Antibody Fv variants against L-rhamnose mutarotase

A tryptophan on a helix of L-rhamnose mutarotase marks the site addressed here, which also takes in a second helix and nearby loop residues. All structures and binding outcomes are computed, not measured.

Target sequence: MNPCLHLAQFAFIYSDNFEAAGHVKSVYLSEKKQEKWMPSTSEKFVYALDLKDDPDLIAQYKAWHAPGQVPAAINASIRDAGIAALEIYLVGNRMFMILTPGPDFDADRKAAADAASEDVQKWEALMWEFQQALPFAAPGQKWVAMDRIYSLAEQI

Starting Fv: VH: EVQLVQSGAEVKKPGSSVKVSCKASGGTSSRDEFSWVRQAPGQGLEWMGAIFIFFDKTNYAQKFQGRVTITADESTSTAYMELSSLRSEDTAVYYCARSELVLRPLAYWGQGTLVTVSS VL: NFMLTQPHSVSESPGKTVTISCTRSSGDIGLTKIQWYQQRPGSAPTTVIYENDKLASGVPDRFSGSIDSSSNSASLTISGLKTEDEADYYCQSSDFKNRQMVFGGGTKLTVL

Predicted structure:
Amino acid sequence: MNPCLHLAQFAFIYSDNFEAAGHVKSVYLSEKKQEKWMPSTSEKFVYALDLKDDPDLIAQYKAWHAPGQVPAAINASIRDAGIAALEIYLVGNRMFMILTPGPDFDADRKAAADAASEDVQKWEALMWEFQQALPFAAPGQKWVAMDRIYSLAEQI
Amino acid sequence: EVQLVQSGAEVKKPGSSVKVSCKASGGTSSRDEFSWVRQAPGQGLEWMGAIFIFFDKTNYAQKFQGRVTITADESTSTAYMELSSLRSEDTAVYYCARSELVLRPLAYWGQGTLVTVSS
Amino acid sequence: NFMLTQPHSVSESPGKTVTISCTRSSGDIGLTKIQWYQQRPGSAPTTVIYENDKLASGVPDRFSGSIDSSSNSASLTISGLKTEDEADYYCQSSDFKNRQMVFGGGTKLTVL
């Protein structure tokens, strides 16, 4: 697992700079802006993370992510990274993040920008007050990348 | 040992403004939210609004929207509440209170500041 | 949004048990948390119960809080009532969706 390859790395920015070399999945997402005339199915990165199982903390987490409530610097960081869409879904205390990269998306560039941003670091520290690691997460890992195990498009 | 020390009582004329201060003697942290709660004579507690210091994030009760401004100065560990266009109905004791994280239990309360609005 | 409704007053004798109710008008009270504040005459409020049933530091264990989902209400219970318990009591909960704190109207406890 290479935490530096994932936008969920708001929490992983400093976790392992050495695994950052070439971050394999971001290479596929940084394909040429001129993917000539072959609209791909949207590539997506999907991640999981839990919230602490406390109704008050869950409600507060949801409030922080409501329209207009996320600090502008956080939204700007996401847009500047070339992310075309980013959505977080919640059931109980378990979350799923779906990231759709745009043509200019570069996970290493986002990780470096986040590491240099005081606002992003403040936000990540605050978010960790609500979040908790998945039981099988590596030490220091927050968002865990999910494997796609089924795709209808791949079926004959 | 957190103590919230508020500015002294004020007498104001209708139509004027008042600004009440609230200093946290033990300092503030990145997790602090300061609420302002008022109590008119013989009445209950009424939440006016709050500021989450780390992001300068304010929330105001609808009743006070447009008349209240809540600010903070991290360097002095002080929160402020300014209420404009004062009326006699604004005569009350104004409390500051502190919580950890947004809209969480108010763990610490200031001593209160009496604001009297009269001609 | 919602309201929290408390009885205007309650009274009871020293040594007895009193219960103060706090009814939430809409939404499941079990999905939020209720605080209780005590205000003695001439004093600022202080926290006695937070997060439904947790005792604030320095509060005697004869104070307790509970939630009843079937009536959508919270209760503050004071056993072994003492004259120093005579105060106004406010329940409070937060509306995270609308970014508000909501106080009940308050209950005056008289110890006769």
């Amino acid at each position: 697992m290479n935490p530096c390859l994932h936008l969920a790395q708001f929490a992983f920015i400093y976790s392992d700079n050495f695994e950052a070399a070439g971050h394999v999945k971001s290479v596929y997402l940084s394909e040429k802006k001129q993917e000539k005339w072959m609209p791909s199915t949207s590539e997506k990165f999907v991640y999981a993370l839990d919230l602490k199982d406390d109704p008050d903390l869950i409600a507060q987490y949801k409030a922080w992510h409501a329209p207009g409530q996320v600090p502008a610097a956080i939204n700007a960081s996401i847009r500047d990274a070339g992310i075309a869409a980013l959505e977080i879904y919640l059931v109980g205390n378990r979350m799923f993040m779906i990231l759709t990269p745009g043509p200019d998306f570069d996970a290493d560039r986002k990780a470096a920008a986040d590491a240099a941003s005081e606002d992003v670091q403040k936000w990540e520290a605050l978010m960790w007050e609500f979040q908790q690691a998945l039981p099988f997460a590596a030490p220091g890992q927050k968002w865990v990348a999910m494997d796609r195990i089924y795709s209808l498009a791949e079926q004959i | 040992e957190v103590q919230l020390v508020q500015s002294g009582a004020e007498v104001k004329k209708p139509g004027s403004s008042v600004k009440v201060s609230c200093k946290a003697s033990g300092g503030t942290s990145s997790r602090d939210e300061f609420s302002w709660v008022r109590q008119a004579p013989g009445q209950g507690l009424e939440w006016m609004g709050a500021i989450f210091i780390f992001f300068d994030k304010t929330n105001y009760a609808q009743k006070f929207q447009g008349r209240v401004t809540i600010t903070a100065d991290e360097s002095t560990s002080t929160a402020y509440m300014e209420l404009s266009s004062l009326r006699s109905e604004d005569t009350a004791v104004y409390y500051c209170a502190r919580s950890e994280l947004v809209l969480r239990p108010l763990a610490y309360w200031g001593q209160g500041t009496l604001v009297t609005v009269s001609s | 949004n919602f309201m929290l409704t408390q009885p205007h007053s309650v009274s009871e004798s020293p040594g007895k048990t009193v219960t103060i109710s706090c009814t939430r008008s809409s939404g499941d009270i079990g999905l939020t948390k209720i605080q209780w504040y005590q205000q003695r005459p001439g004093s600022a409020p202080t926290t006695v119960i937070y997060e439904n049933d947790k005792l604030a530091s320095g509060v005697p264990d004869r104070f307790s809080g509970s939630i009843d989902s079937s009536s959508n209400s919270a209760s503050l219970t004071i056993s072994g009532l003492k004259t120093e318990d005579e105060a106004d009591y406010y329940c409070q909960s937060s509306d995270f969706k609308n970014r508000q704190m909501v106080f009940g109207g308050g209950t005056k406890l008289t110890v006769l």

Numbering is sequential along each chain. Antibody residues are labelled VH or VL, and unlabelled residues belong to the target. Initially, CDR-H2 covers Trp64, Pro71, Lys122, Trp123 and Leu126, and the VH Val102 backbone hydrogen-bonds to Gln60. Salt bridges join VH Arg31 to Glu129 and VL Lys33 to Asp54. Each mutant is made from and compared with the template, the best design so far.

VH F55Y adds a hydroxyl to a CDR-H2 ring lying against Pro71, Lys122, Trp123 and Leu126. The change is predicted to hurt binding. No reliable pose emerges, so a poor fit of the hydroxyl in this largely nonpolar patch is only an inference.

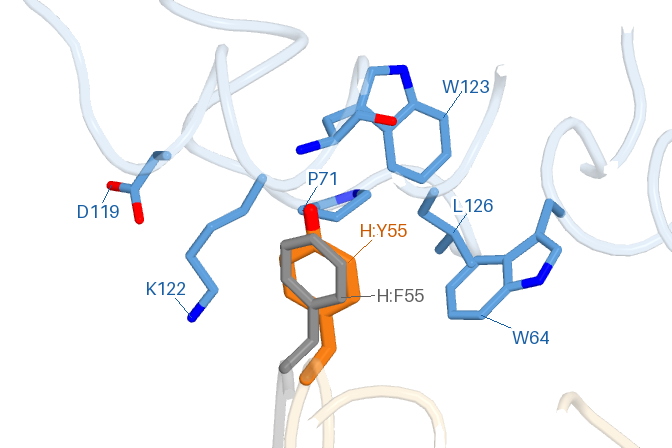
VH F55Y is shown with Pro71, Lys122, Trp123 and Leu126, the old side chain gray, the new one orange and target residues blue. Each close-up shows one of several predicted models, with close polar atoms joined by dashes; a bond that most other predictions lack is treated as absent in the text.

VH F55E exchanges the same ring for a carboxylate. This mutant should bind about as well as the template. The glutamate keeps only Pro71, but neighbouring VH Phe54 picks up Trp64, Pro71 and Trp123, which may compensate.

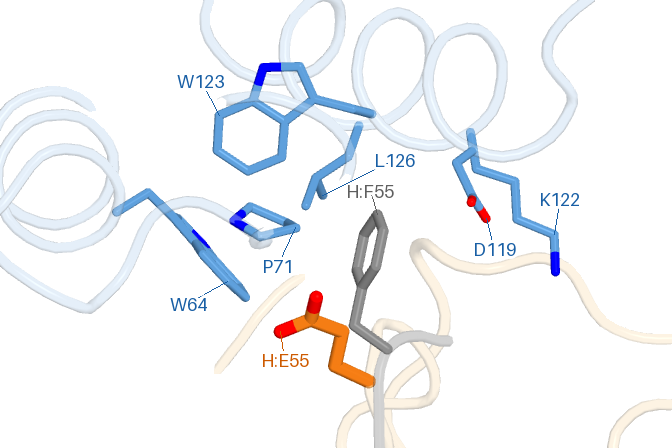
VH F55E is shown with Trp64, Pro71 and Trp123.

VH R104Q removes a CDR-H3 charge that skims Asp56, Leu57 and Gln60. When it is introduced, the modelled complex is weaker. The pose is uncertain, though a positive charge plausibly suits the surroundings of Asp56.

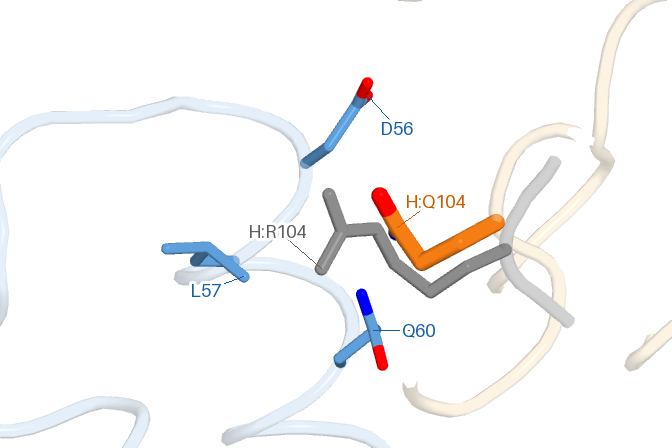
VH R104Q is shown with Asp56, Leu57 and Gln60.

VL R99N shortens a CDR-L3 residue that hydrogen-bonds to Gln69 and the Ala63 backbone. The change lowers predicted affinity. Its geometry is unresolved, but asparagine may be too short to reach these partners.

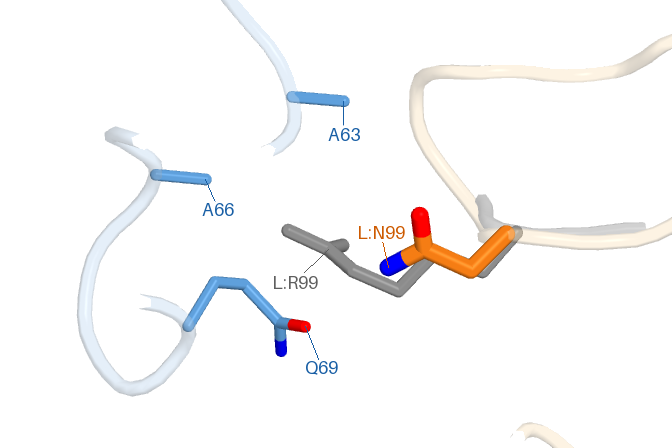
VL R99N is shown with Ala63 and Gln69.

VH F52M replaces a CDR-H2 ring resting on Trp64 and Leu126. The mutant should match the template in affinity. Methionine meets the same residues, suggesting that nonpolar bulk suffices here.

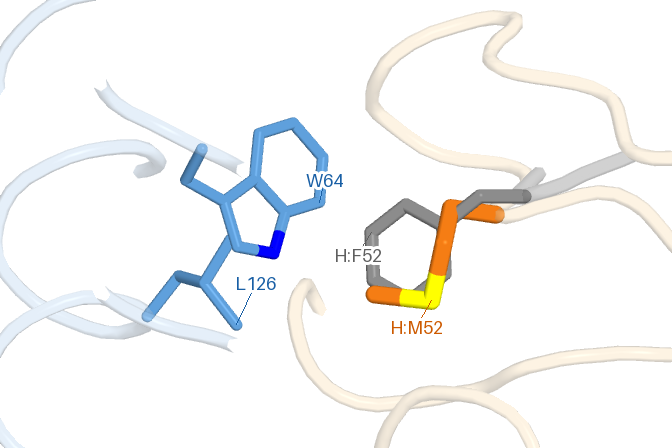
VH F52M is shown with Trp64 and Leu126.

VH L101Y enlarges a CDR-H3 side chain in contact with Glu129 and Phe130. With this replacement, a weaker complex is expected. The model gives no dependable placement; the rigid ring may need more room than leucine does.

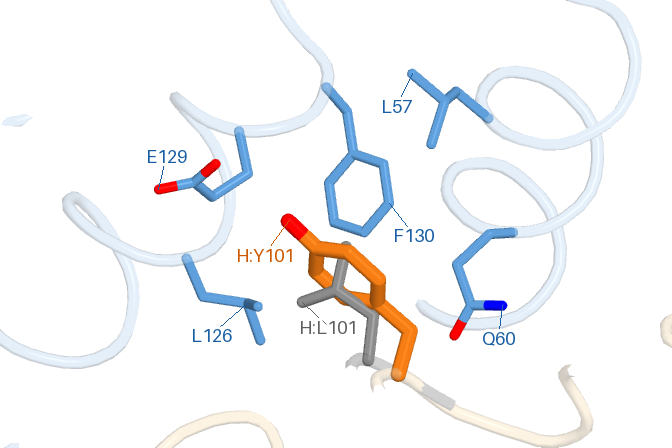
VH L101Y is shown with Glu129 and Phe130.

VL L31F alters a CDR-L1 residue that has no persistent target contact. The change is predicted to be neutral. Phenylalanine only grazes Pro55, probably burying too little surface to matter.

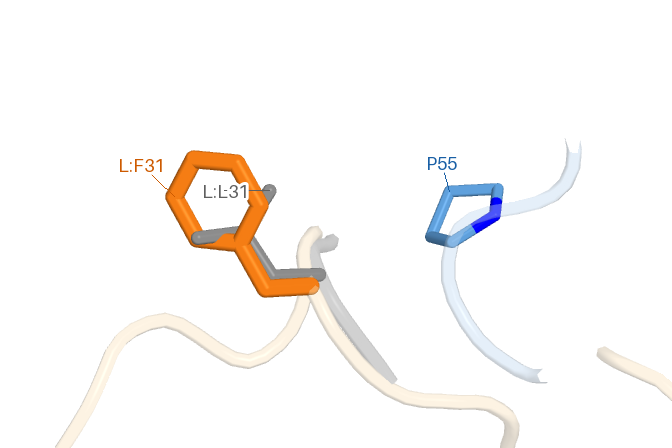
VL L31F is shown with Pro55.

VH F55G removes the side chain covering Pro71, Lys122, Trp123 and Leu126. The mutant should bind less tightly than the template. No pose is trustworthy, but glycine may loosen the loop and forfeit even the Pro71 contact that glutamate retains.

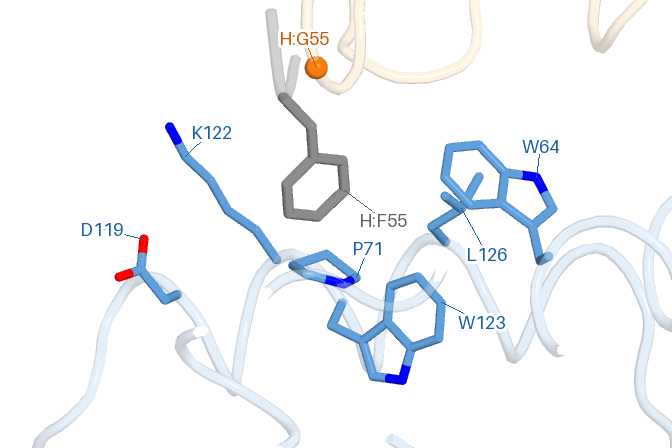
VH F55G is shown with Pro71, Lys122, Trp123 and Leu126.

VL F96Y, still on the starting Fv, adds a hydroxyl to a CDR-L3 ring lying along Asp56, Ala59 and Gln60. When it is introduced, the computed complex is tighter, and this mutant becomes the template. Tyrosine preserves the packing and hydrogen-bonds to Asp56, suggesting that this helix face rewards a donor. VH Lys57 also gains contact with Trp64.

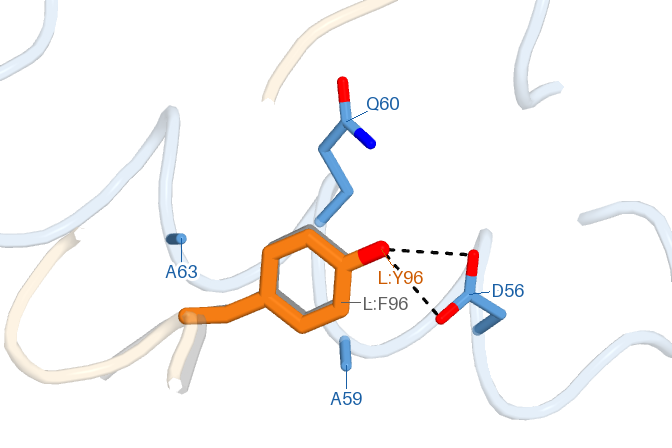
VL F96Y is shown with Asp56, Ala59 and Gln60.

VL R99W replaces an arginine that now touches and hydrogen-bonds to Gln69. The change is predicted to help binding and joins VL F96Y in the template. The indole settles against Ala63 and Trp64, probably burying enough nonpolar surface to outweigh the loss of contact between VH Leu101 and Phe130.

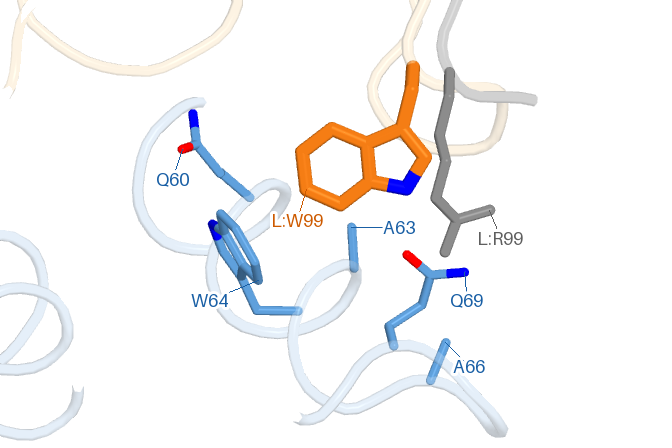
VL R99W is shown with Ala63, Trp64 and Gln69.

VL Y96F takes the hydroxyl back off the ring beside Asp56, Ala59 and Gln60. This mutant should bind about as well as the template, which keeps tyrosine. Phenylalanine retains only Gln60, and the VH Val102 hydrogen bond lapses. The tyrosine shows no hydrogen bond to Asp56 in this template, which may explain why its hydroxyl is dispensable.

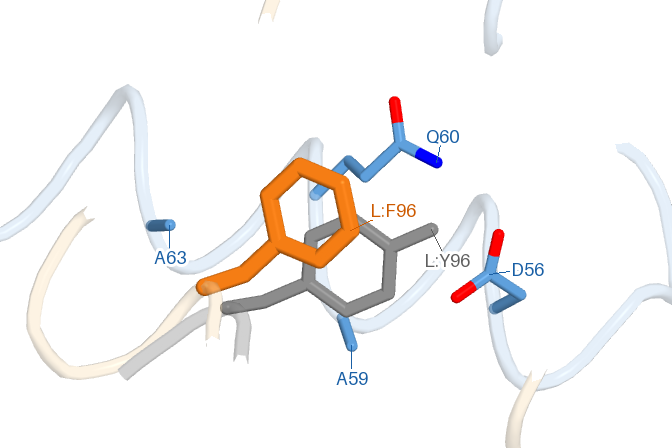
VL Y96F is shown with Asp56, Ala59 and Gln60.

VH F54N replaces a CDR-H2 residue that leans on Lys122 and Leu126 and hydrogen-bonds to Lys122 through its backbone. With asparagine in place, predicted affinity is essentially unchanged, and the replacement is not kept. Only faint contact with either residue remains, so the ring probably contributes little in this template.

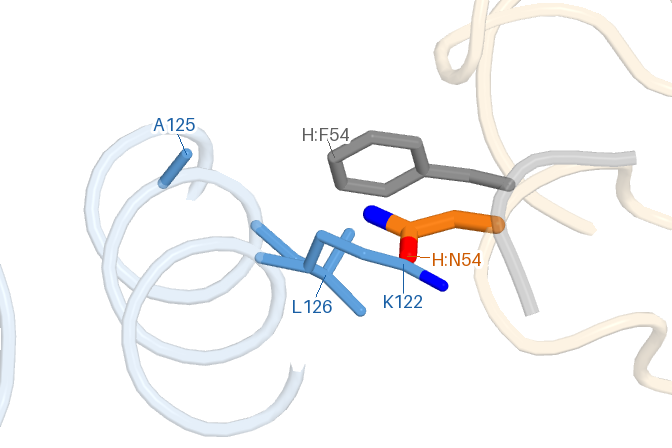
VH F54N is shown with Lys122 and Leu126.

VL Y96N substitutes a small amide for the ring against Asp56, Ala59 and Gln60. The change improves predicted binding and is carried forward with VL R99W. Asparagine hydrogen-bonds to Gln60 and to both the side chain and backbone of Asp56, while still touching Ala59. Close polar pairing appears to suit this spot better than aromatic bulk.

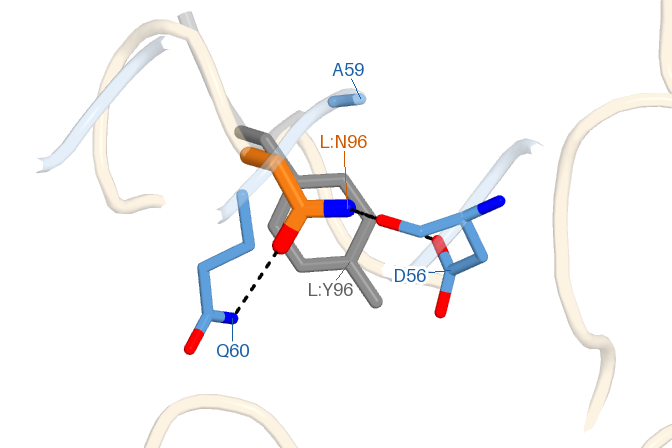
VL Y96N is shown with Asp56, Ala59 and Gln60.

VH R104L replaces an arginine that now only brushes Leu57. The mutant should bind far less tightly than the template. Leucine makes no lasting contact, VL Asn96 loses its hydrogen bond to Gln60, and VH Phe52 and VH Phe54 leave Leu126. Since glutamine is also unfavorable, arginine may support the interface through its charge or by shaping CDR-H3.

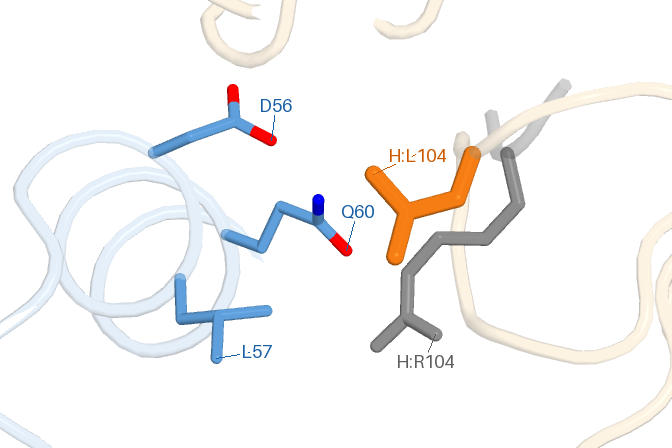
VH R104L is shown with Asp56, Leu57 and Gln60.

VL T32Y enlarges a CDR-L1 residue in marginal contact with Asp56. When it is introduced, the modelled complex is much weaker. Tyrosine scarcely engages Asp56 either, while VL Trp99 loses the packing and hydrogen bond it makes with Gln69 in the template. Local contacts do not explain so large an effect, although the added bulk might displace CDR-L3.

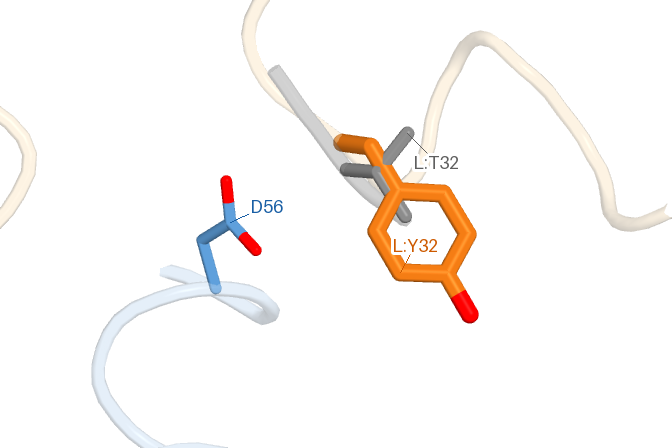
VL T32Y is shown with Asp56.

VH K57D reverses the charge of a CDR-H2 residue that lies on Trp64 and hydrogen-bonds to Gln69. The change is predicted to hurt binding severely. Aspartate hardly reaches Trp64 and loses Gln69, probably because it lacks both the long aliphatic stem and the donor amine.

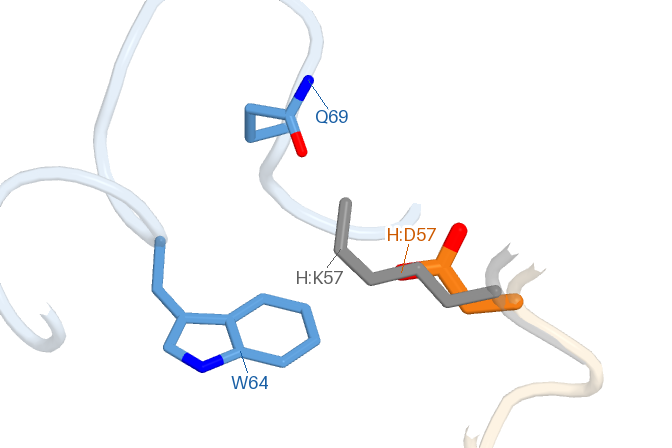
VH K57D is shown with Trp64 and Gln69.

The best design overall carries VL F96N and VL R99W relative to the starting Fv. It is predicted to bind far more tightly, and its interface is modelled with confidence.

Final Fv: VH: EVQLVQSGAEVKKPGSSVKVSCKASGGTSSRDEFSWVRQAPGQGLEWMGAIFIFFDKTNYAQKFQGRVTITADESTSTAYMELSSLRSEDTAVYYCARSELVLRPLAYWGQGTLVTVSS VL: NFMLTQPHSVSESPGKTVTISCTRSSGDIGLTKIQWYQQRPGSAPTTVIYENDKLASGVPDRFSGSIDSSSNSASLTISGLKTEDEADYYCQSSDNKNWQMVFGGGTKLTVL

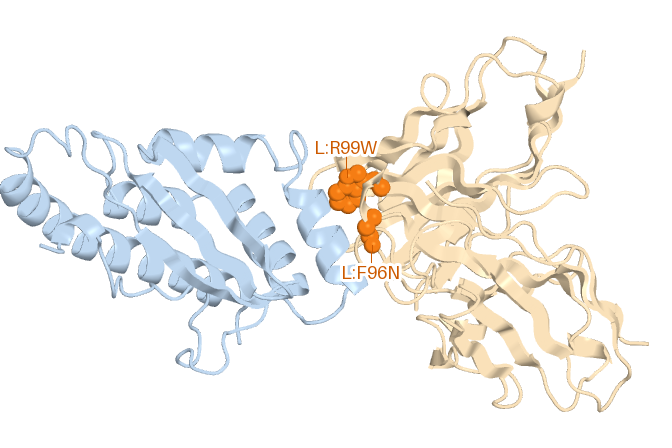
The final complex is shown with the target pale blue, the Fv pale orange and side chains differing from the start as orange spheres.

The predictions favor a compact hydrogen-bonding amide at VL 96, facing Asp56 and Gln60, and a large aromatic at VL 99, against Ala63, Trp64 and Gln69. Around Trp64 they also favor nonpolar bulk at VH 52 and a long donor such as lysine at VH 57. Phenylalanine suits VH 55, although glutamate is tolerated, and leucine suits VH 101. The best model retains the VH Arg31 and VL Lys33 salt bridges and the VH Val102 backbone hydrogen bond, none of which is tested by replacement.

VH 54 and VL 31 accept the replacements tried. The predictions argue against tyrosine at VH 55, VH 101 or VL 32, glycine at VH 55, aspartate at VH 57, asparagine at VL 99, and glutamine or leucine at VH 104. As VH Arg104 and VL Thr32 illustrate, sparse contact with the target does not mean that a position is free to vary.